The target is Halobacterial output domain-containing protein.

Target sequence: MDSYDCTATLEWWANPSMCLGSFRVTLTVSMLSDGRRRIAAPRSPMSEPERERLDLLLRLDPVCSLRFEDDSTVLVHVNAEDADGRLVLSPCESAAP

Starting minibinder: PPNMTPAEIVKGEKGRYPNGPPFADKSLAFYKRILRELEKRPKLYADLIAMVKAEIERREAAQ

Computed backbone of the complex, before any changes:
Amino acid sequence: MDSYDCTATLEWWANPSMCLGSFRVTLTVSMLSDGRRRIAAPRSPMSEPERERLDLLLRLDPVCSLRFEDDSTVLVHVNAEDADGRLVLSPCESAAP
Amino acid sequence: PPNMTPAEIVKGEKGRYPNGPPFADKSLAFYKRILRELEKRPKLYADLIAMVKAEIERREAAQ
Repeated sequence: MDSYDCTATLEWWANPSMCLGSFRVTLTVSMLSDGRRRIAAPRSPMSEPERERLDLLLRLDPVCSLRFEDDSTVLVHVNAEDADGRLVLSPCESAAP
Repeated sequence: PPNMTPAEIVKGEKGRYPNGPPFADKSLAFYKRILRELEKRPKLYADLIAMVKAEIERREAAQ
């Protein structure tokens, strides 16, 4: 499989009952020849207010939750944009993977 | 093999991926830092400011 696309929601939680940002994204997961994965999401569909809020929240804490359609979640670190303006995501370690 | 879920594909391993947000407890100082950033644009973030102020008040009352 060369790539995998799905929709997800990038969520920024201050605590289990307080979500300060929720952003629908389309993820592309690319499988590299060395077995590494690259996870990217375009920012271009986001409105200007959404971009500003996401940027503020990421400056406070770059760790977000990805929520999928089956309601499961994965913790990710949101890295700086690549040259194409896409967010690059890295799975984070949780206490119990 | 059985189809991997989206979470399994992103994480790169099979397993349980809970349906709640992952969470590490944040300090009162962190909530105050959030508030200071939001208050730089108070009209834009009025709803978030209210939520964060309420959380600060709850935590201060519990001290």

All structures and binding effects here are computed rather than measured, and may be mistaken.

Following K26D, the complex with the target is predicted to be less stable. K26, in a binder loop, forms a salt bridge with target D61, whereas the aspartate only grazes target N15. Trading a long, positive side chain for a short, negative one probably removes a useful attraction to D61. The starting design remains the parent, the best design so far, from which the next mutant is made.

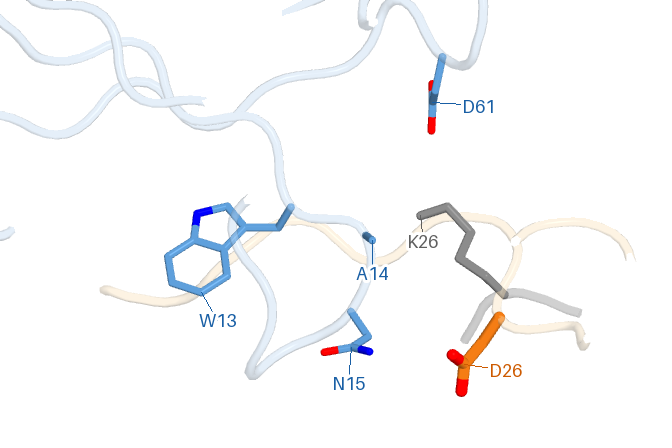
K26D with target W13, A14, N15 and D61, the old side chain in gray, the new one in orange and target residues in blue. Here and below, any dashes link polar atoms that lie close in one sampled model; the discussion ignores those that don't recur across predictions.

The modelled interface for P6N is likely about as good as the parent's. P6, in binder helix 1, rests against target F68. The asparagine keeps that contact and also reaches target C6, but the extra touch from a small polar group seems to add little. The replacement is not kept.

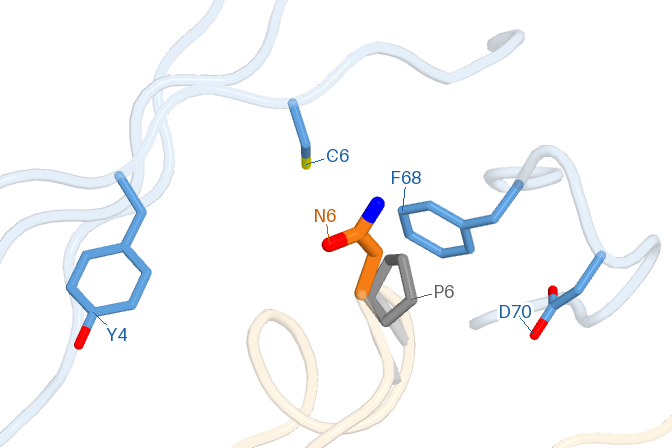
P6N with target Y4, C6, F68 and D70.

The R33A mutant, set against the parent, is a weaker predicted binder. R33, in binder helix 2, lies against target L60, while alanine makes no consistent contact with the target. Arginine has a long hydrocarbon stem that can cover a leucine, and a lone methyl group may be too small to stand in for it. R33 stays.

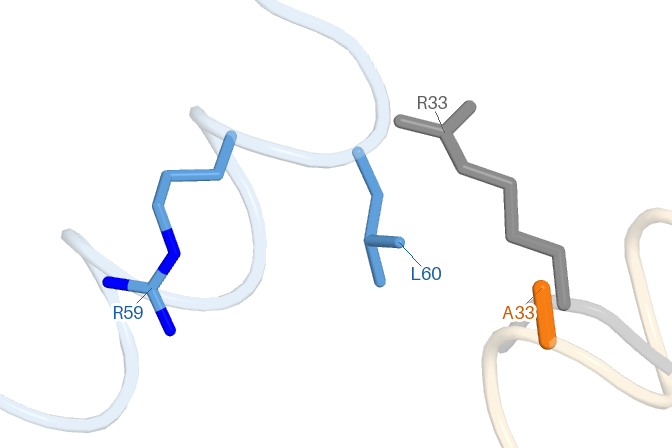
R33A with target R59 and L60.

For V52W, predicted binding is sharply down. V52, in binder helix 3, sits against target L20, and with tryptophan there the binder cannot be placed reliably on the target. That leaves no new contacts to interpret, though a plausible reading is that the indole is too large for a space that suits valine. The parent is unchanged.

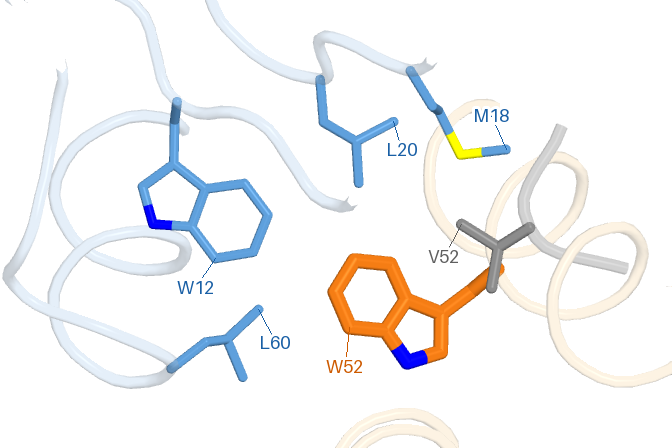
V52W with target W12, M18, L20 and L60.

By the prediction, L38P is a gain for binding. Leucine and proline both contact target L56 from this position in binder helix 2, and the differences appear elsewhere. Binder N19 gains a hydrogen bond to target D71, binder D47 a salt bridge to target R53, and binder M51 a contact with target L20, while binder I34 loses target W12. Proline usually disrupts helices, but near the end of this one it may adjust how the neighbouring segments meet the target. This mutant becomes the parent.

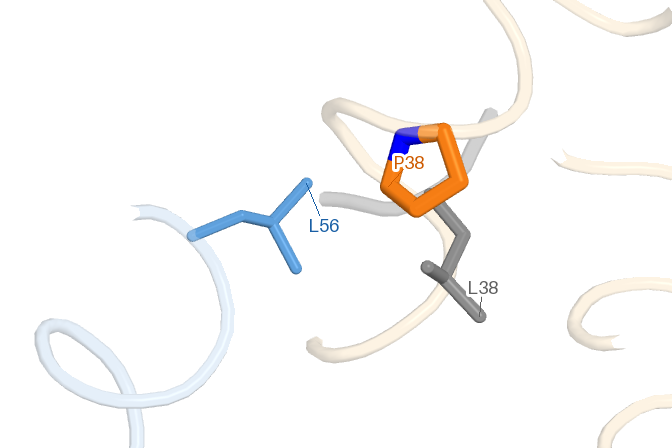
L38P with target L56.

Following R33E, the complex is expected to be about equally stable. In the current parent, binder R33 only brushes target L60, and glutamate does the same. A salt bridge from binder E37 to target R59 is lost at no evident cost. Since reversing the charge is tolerated, the earlier loss with alanine probably did not come from removing a positive charge. R33E is not carried forward.

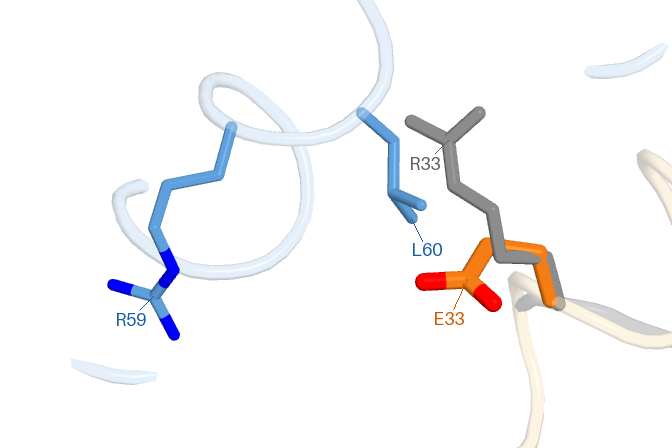
R33E with target R59 and L60.

The computed interface for D47Y is likely far worse than the parent's. D47, in binder helix 3, makes the salt bridge to target R53 that appeared with L38P, and the tyrosine mutant yields no dependable binding arrangement. A bulky, neutral ring cannot reproduce that charge pair, which may account for the loss. D47 stays.

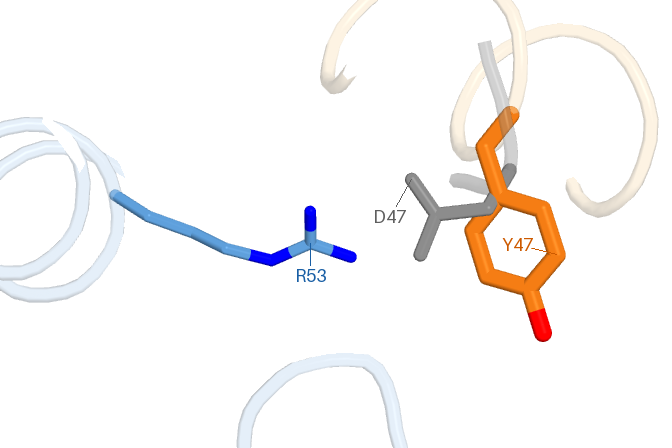
D47Y with target R53, the mutant laid onto the parent's pose.

The F23V mutant is predicted to bind about as well as the parent. F23, in the binder loop, only skims target P16, while valine settles against target W13. Meanwhile binder G20 loses its backbone hydrogen bond to target T73, binder P22 its contact with target S65, and binder K26 its salt bridge to target D61. The new hydrophobic contact may offset these losses. The parent keeps F23.

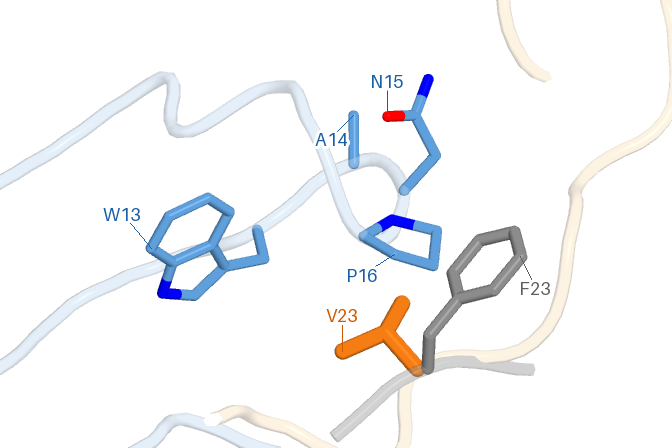
F23V with target W13, A14, N15 and P16.

The prediction for Y31L is that binding is far down. Y31, in binder helix 2, hydrogen bonds to target N15 and to the backbone of target A14. Leucine makes neither bond and hardly reaches target L60. The binder loop also suffers, with Y17 leaving target V74 and N19 leaving target D71. Tyrosine's length and hydroxyl group appear to anchor the binder in a way this purely hydrophobic side chain cannot. Y31 is retained.

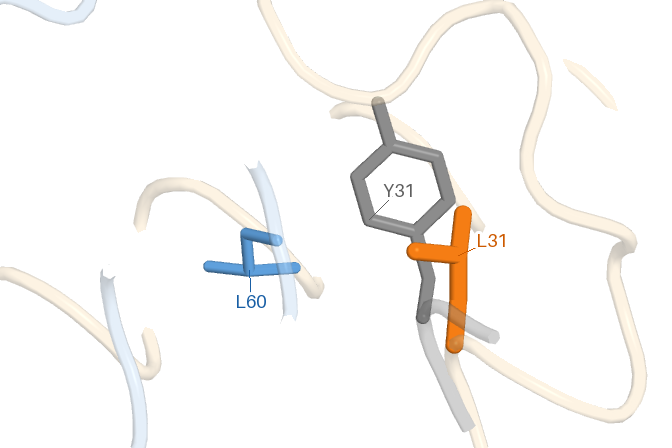
Y31L with target L60, the parent laid onto the mutant's pose.

As modelled, N19T is a gain for binding. Like asparagine, threonine at this binder loop position contacts target D71 and keeps a backbone hydrogen bond with target R67. The hydrogen bond to D71 goes, as does the one between binder G20 and target T73, while binder K26 gains a contact with target A14. These contacts do not readily explain the improvement, although a beta-branched residue might favor a loop shape that fits the target's strands. N19T joins L38P in the parent.

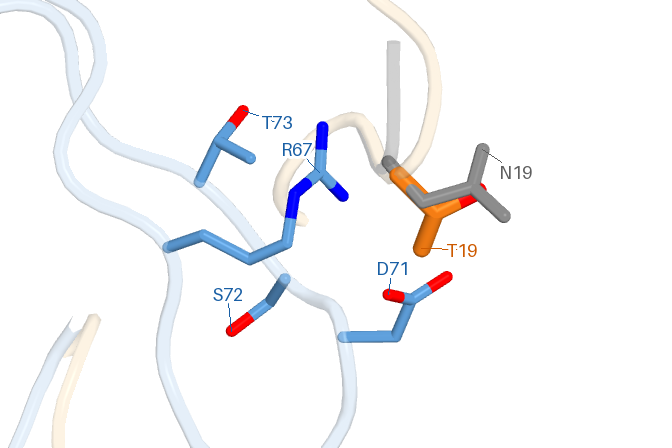
N19T with target R67, D71, S72 and T73.

Following R33I, the predicted stability of the complex is about the same. Binder R33 lies against target L60 in this parent, and isoleucine makes only glancing contact with it. Binder G20 and K26 gain backbone hydrogen bonds to target R67 and A14 respectively, and binder Y31 meets target A14, with no net benefit. The position seems to accept quite different side chains larger than alanine. The replacement is set aside.

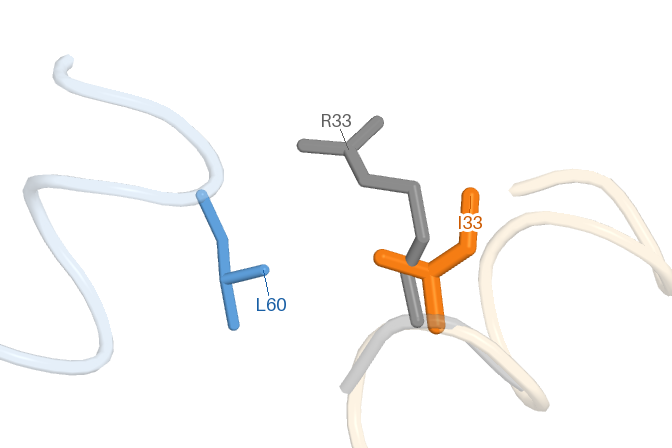
R33I with target L60.

The modelled interface for L44A is likely on a par with the parent's. L44, in binder helix 3, is just within reach of target P49 and E52, and alanine has no lasting target contact. Binder E37 also loses touch with target L56. The leucine probably buries too little target surface for its removal to matter. The parent stays as it is.

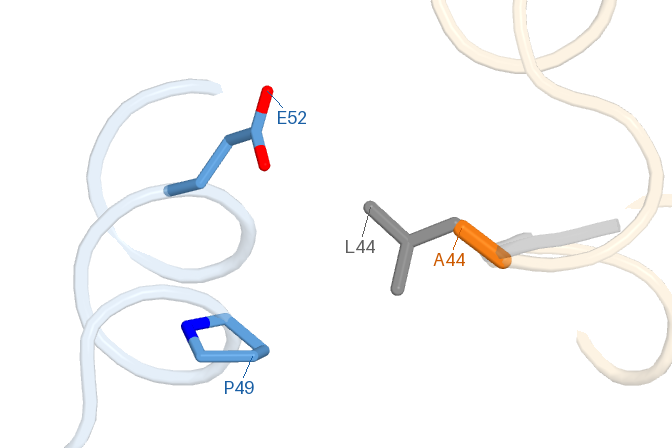
L44A with target P49 and E52.

The D47Y mutant, now made in the parent carrying N19T, is a much weaker predicted binder. This time the contacts can be read: tyrosine merely grazes target R53, where aspartate forms a salt bridge. The binder loop rearranges its contacts too, with the backbone hydrogen bond to target R67 passing from T19 to G20, and P22 leaving target S65. Similar results in both parents suggest that R53 is better met by a small acid than by an aromatic ring. D47 is kept.

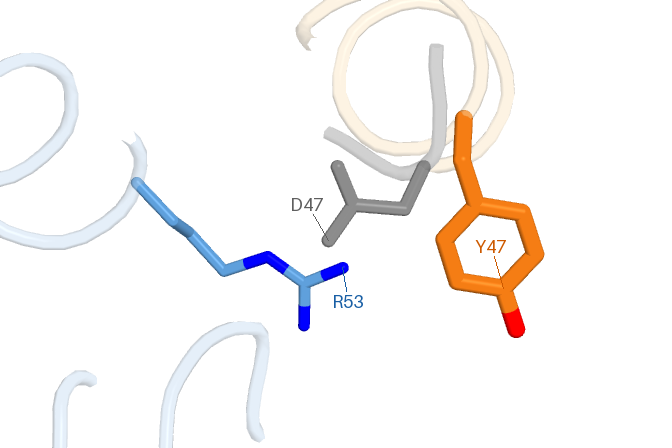
D47Y with target R53, the parent laid onto the mutant's pose.

For M51F, computed binding is steeply down. M51, in binder helix 3, lies across target M18 and L20. Phenylalanine keeps M18 but exchanges L20 for target A14. Despite a few new contacts elsewhere, binder Y31 loses its hydrogen bond to target N15, and binder I34 and E37 come away from target L20 and L56 respectively. The rigid ring probably fits poorly where flexible methionine can adapt, disturbing its neighbours. M51 stays.

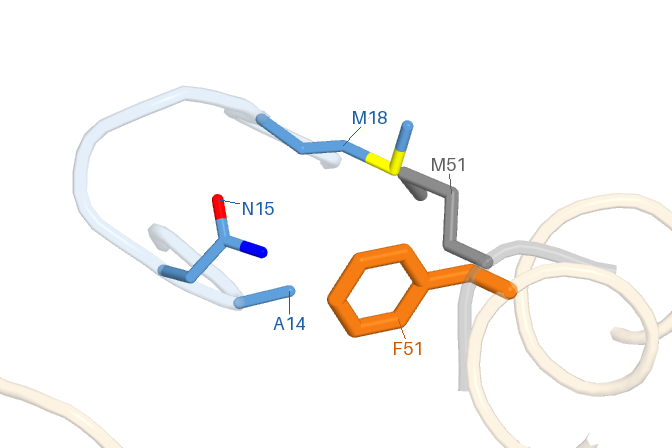
M51F with target A14, N15 and M18, the parent laid onto the mutant's pose.

By the prediction, Y45F is a non-event for binding. Y45, in binder helix 3, leans on target R53, and phenylalanine does so too while also reaching target L56. Added contacts from binder G20 to target R67, and from binder K26 and Y31 to target A14, bring no clear advantage. The ring appears sufficient here without its hydroxyl. Y45F is not adopted.

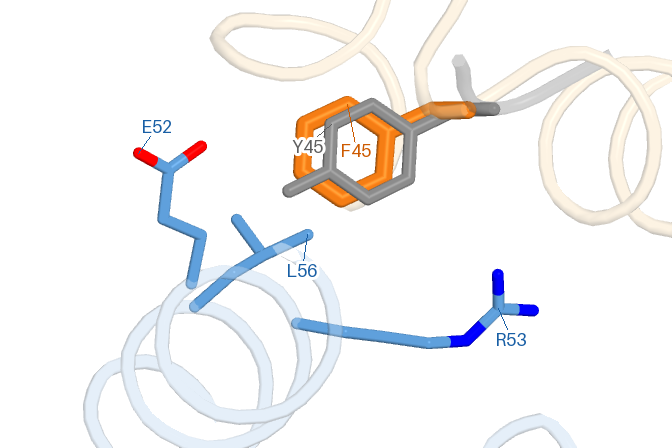
Y45F with target E52, R53 and L56.

Following P21E, the modelled complex is less stable. P21, in the binder loop, nestles against target W13 and P16. Glutamate keeps W13 and forms a salt bridge with target R67, but gives up P16 and puts its negative charge close to target E11. Binder Y31 also loses its hydrogen bond to the backbone of target A14, and binder M51 its contact with target M18. Repulsion and a less rigid loop may together outweigh the new salt bridge. The parent keeps P21.

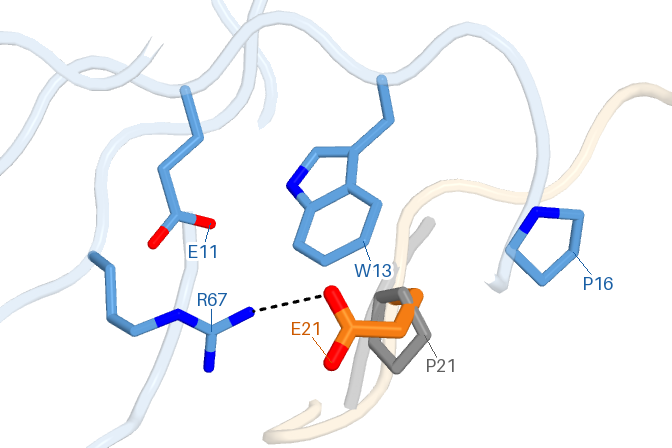
P21E with target E11, W13, P16 and R67.

The best design overall carries L38P and N19T. It is predicted to bind far better than the starting design, and its interface is modelled with confidence.

Final sequence: PPNMTPAEIVKGEKGRYPTGPPFADKSLAFYKRILREPEKRPKLYADLIAMVKAEIERREAAQ

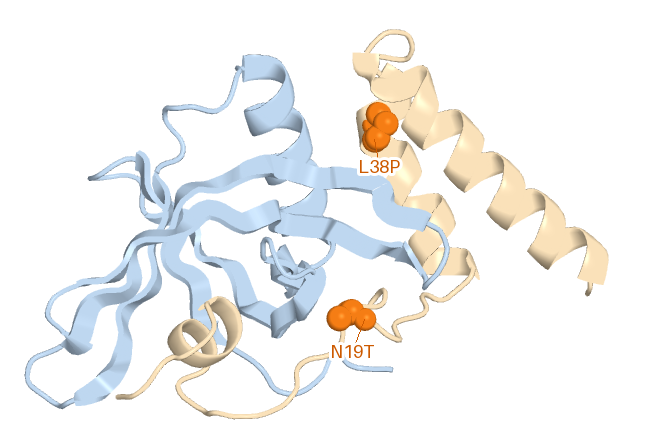
The whole final complex, with the target in pale blue, the binder in pale orange and the side chains from L38P and N19T as orange spheres.

The predictions favor a binder that covers the target's hydrophobic surface at W12, M18, L20, L56 and L60 with well-fitting side chains. Binder F30, I34, L48, M51 and V52 supply much of this cover. Flexible methionine suits binder position 51 and compact valine suits 52, and the aromatic replacements tried there are best avoided. Proline is preferred to leucine at 38, apparently through effects elsewhere. Binder helix 1 adds a separate patch on target Y4, V29 and F68, though only position 6 is tested there.

Among polar contacts, the predictions favor tyrosine at binder position 31 to hydrogen bond with target A14 and N15, aspartate at 47 opposite target R53, and lysine rather than aspartate at 26 near target D61. In the binder loop they favor threonine at 19 and proline at 21, where an acid would sit close to target E11. Binder positions 6, 23, 44 and 45 tolerate the replacements tried. Position 33 accepts arginine, glutamate or isoleucine, but trimming it to alanine lowers predicted binding, at least in the starting design.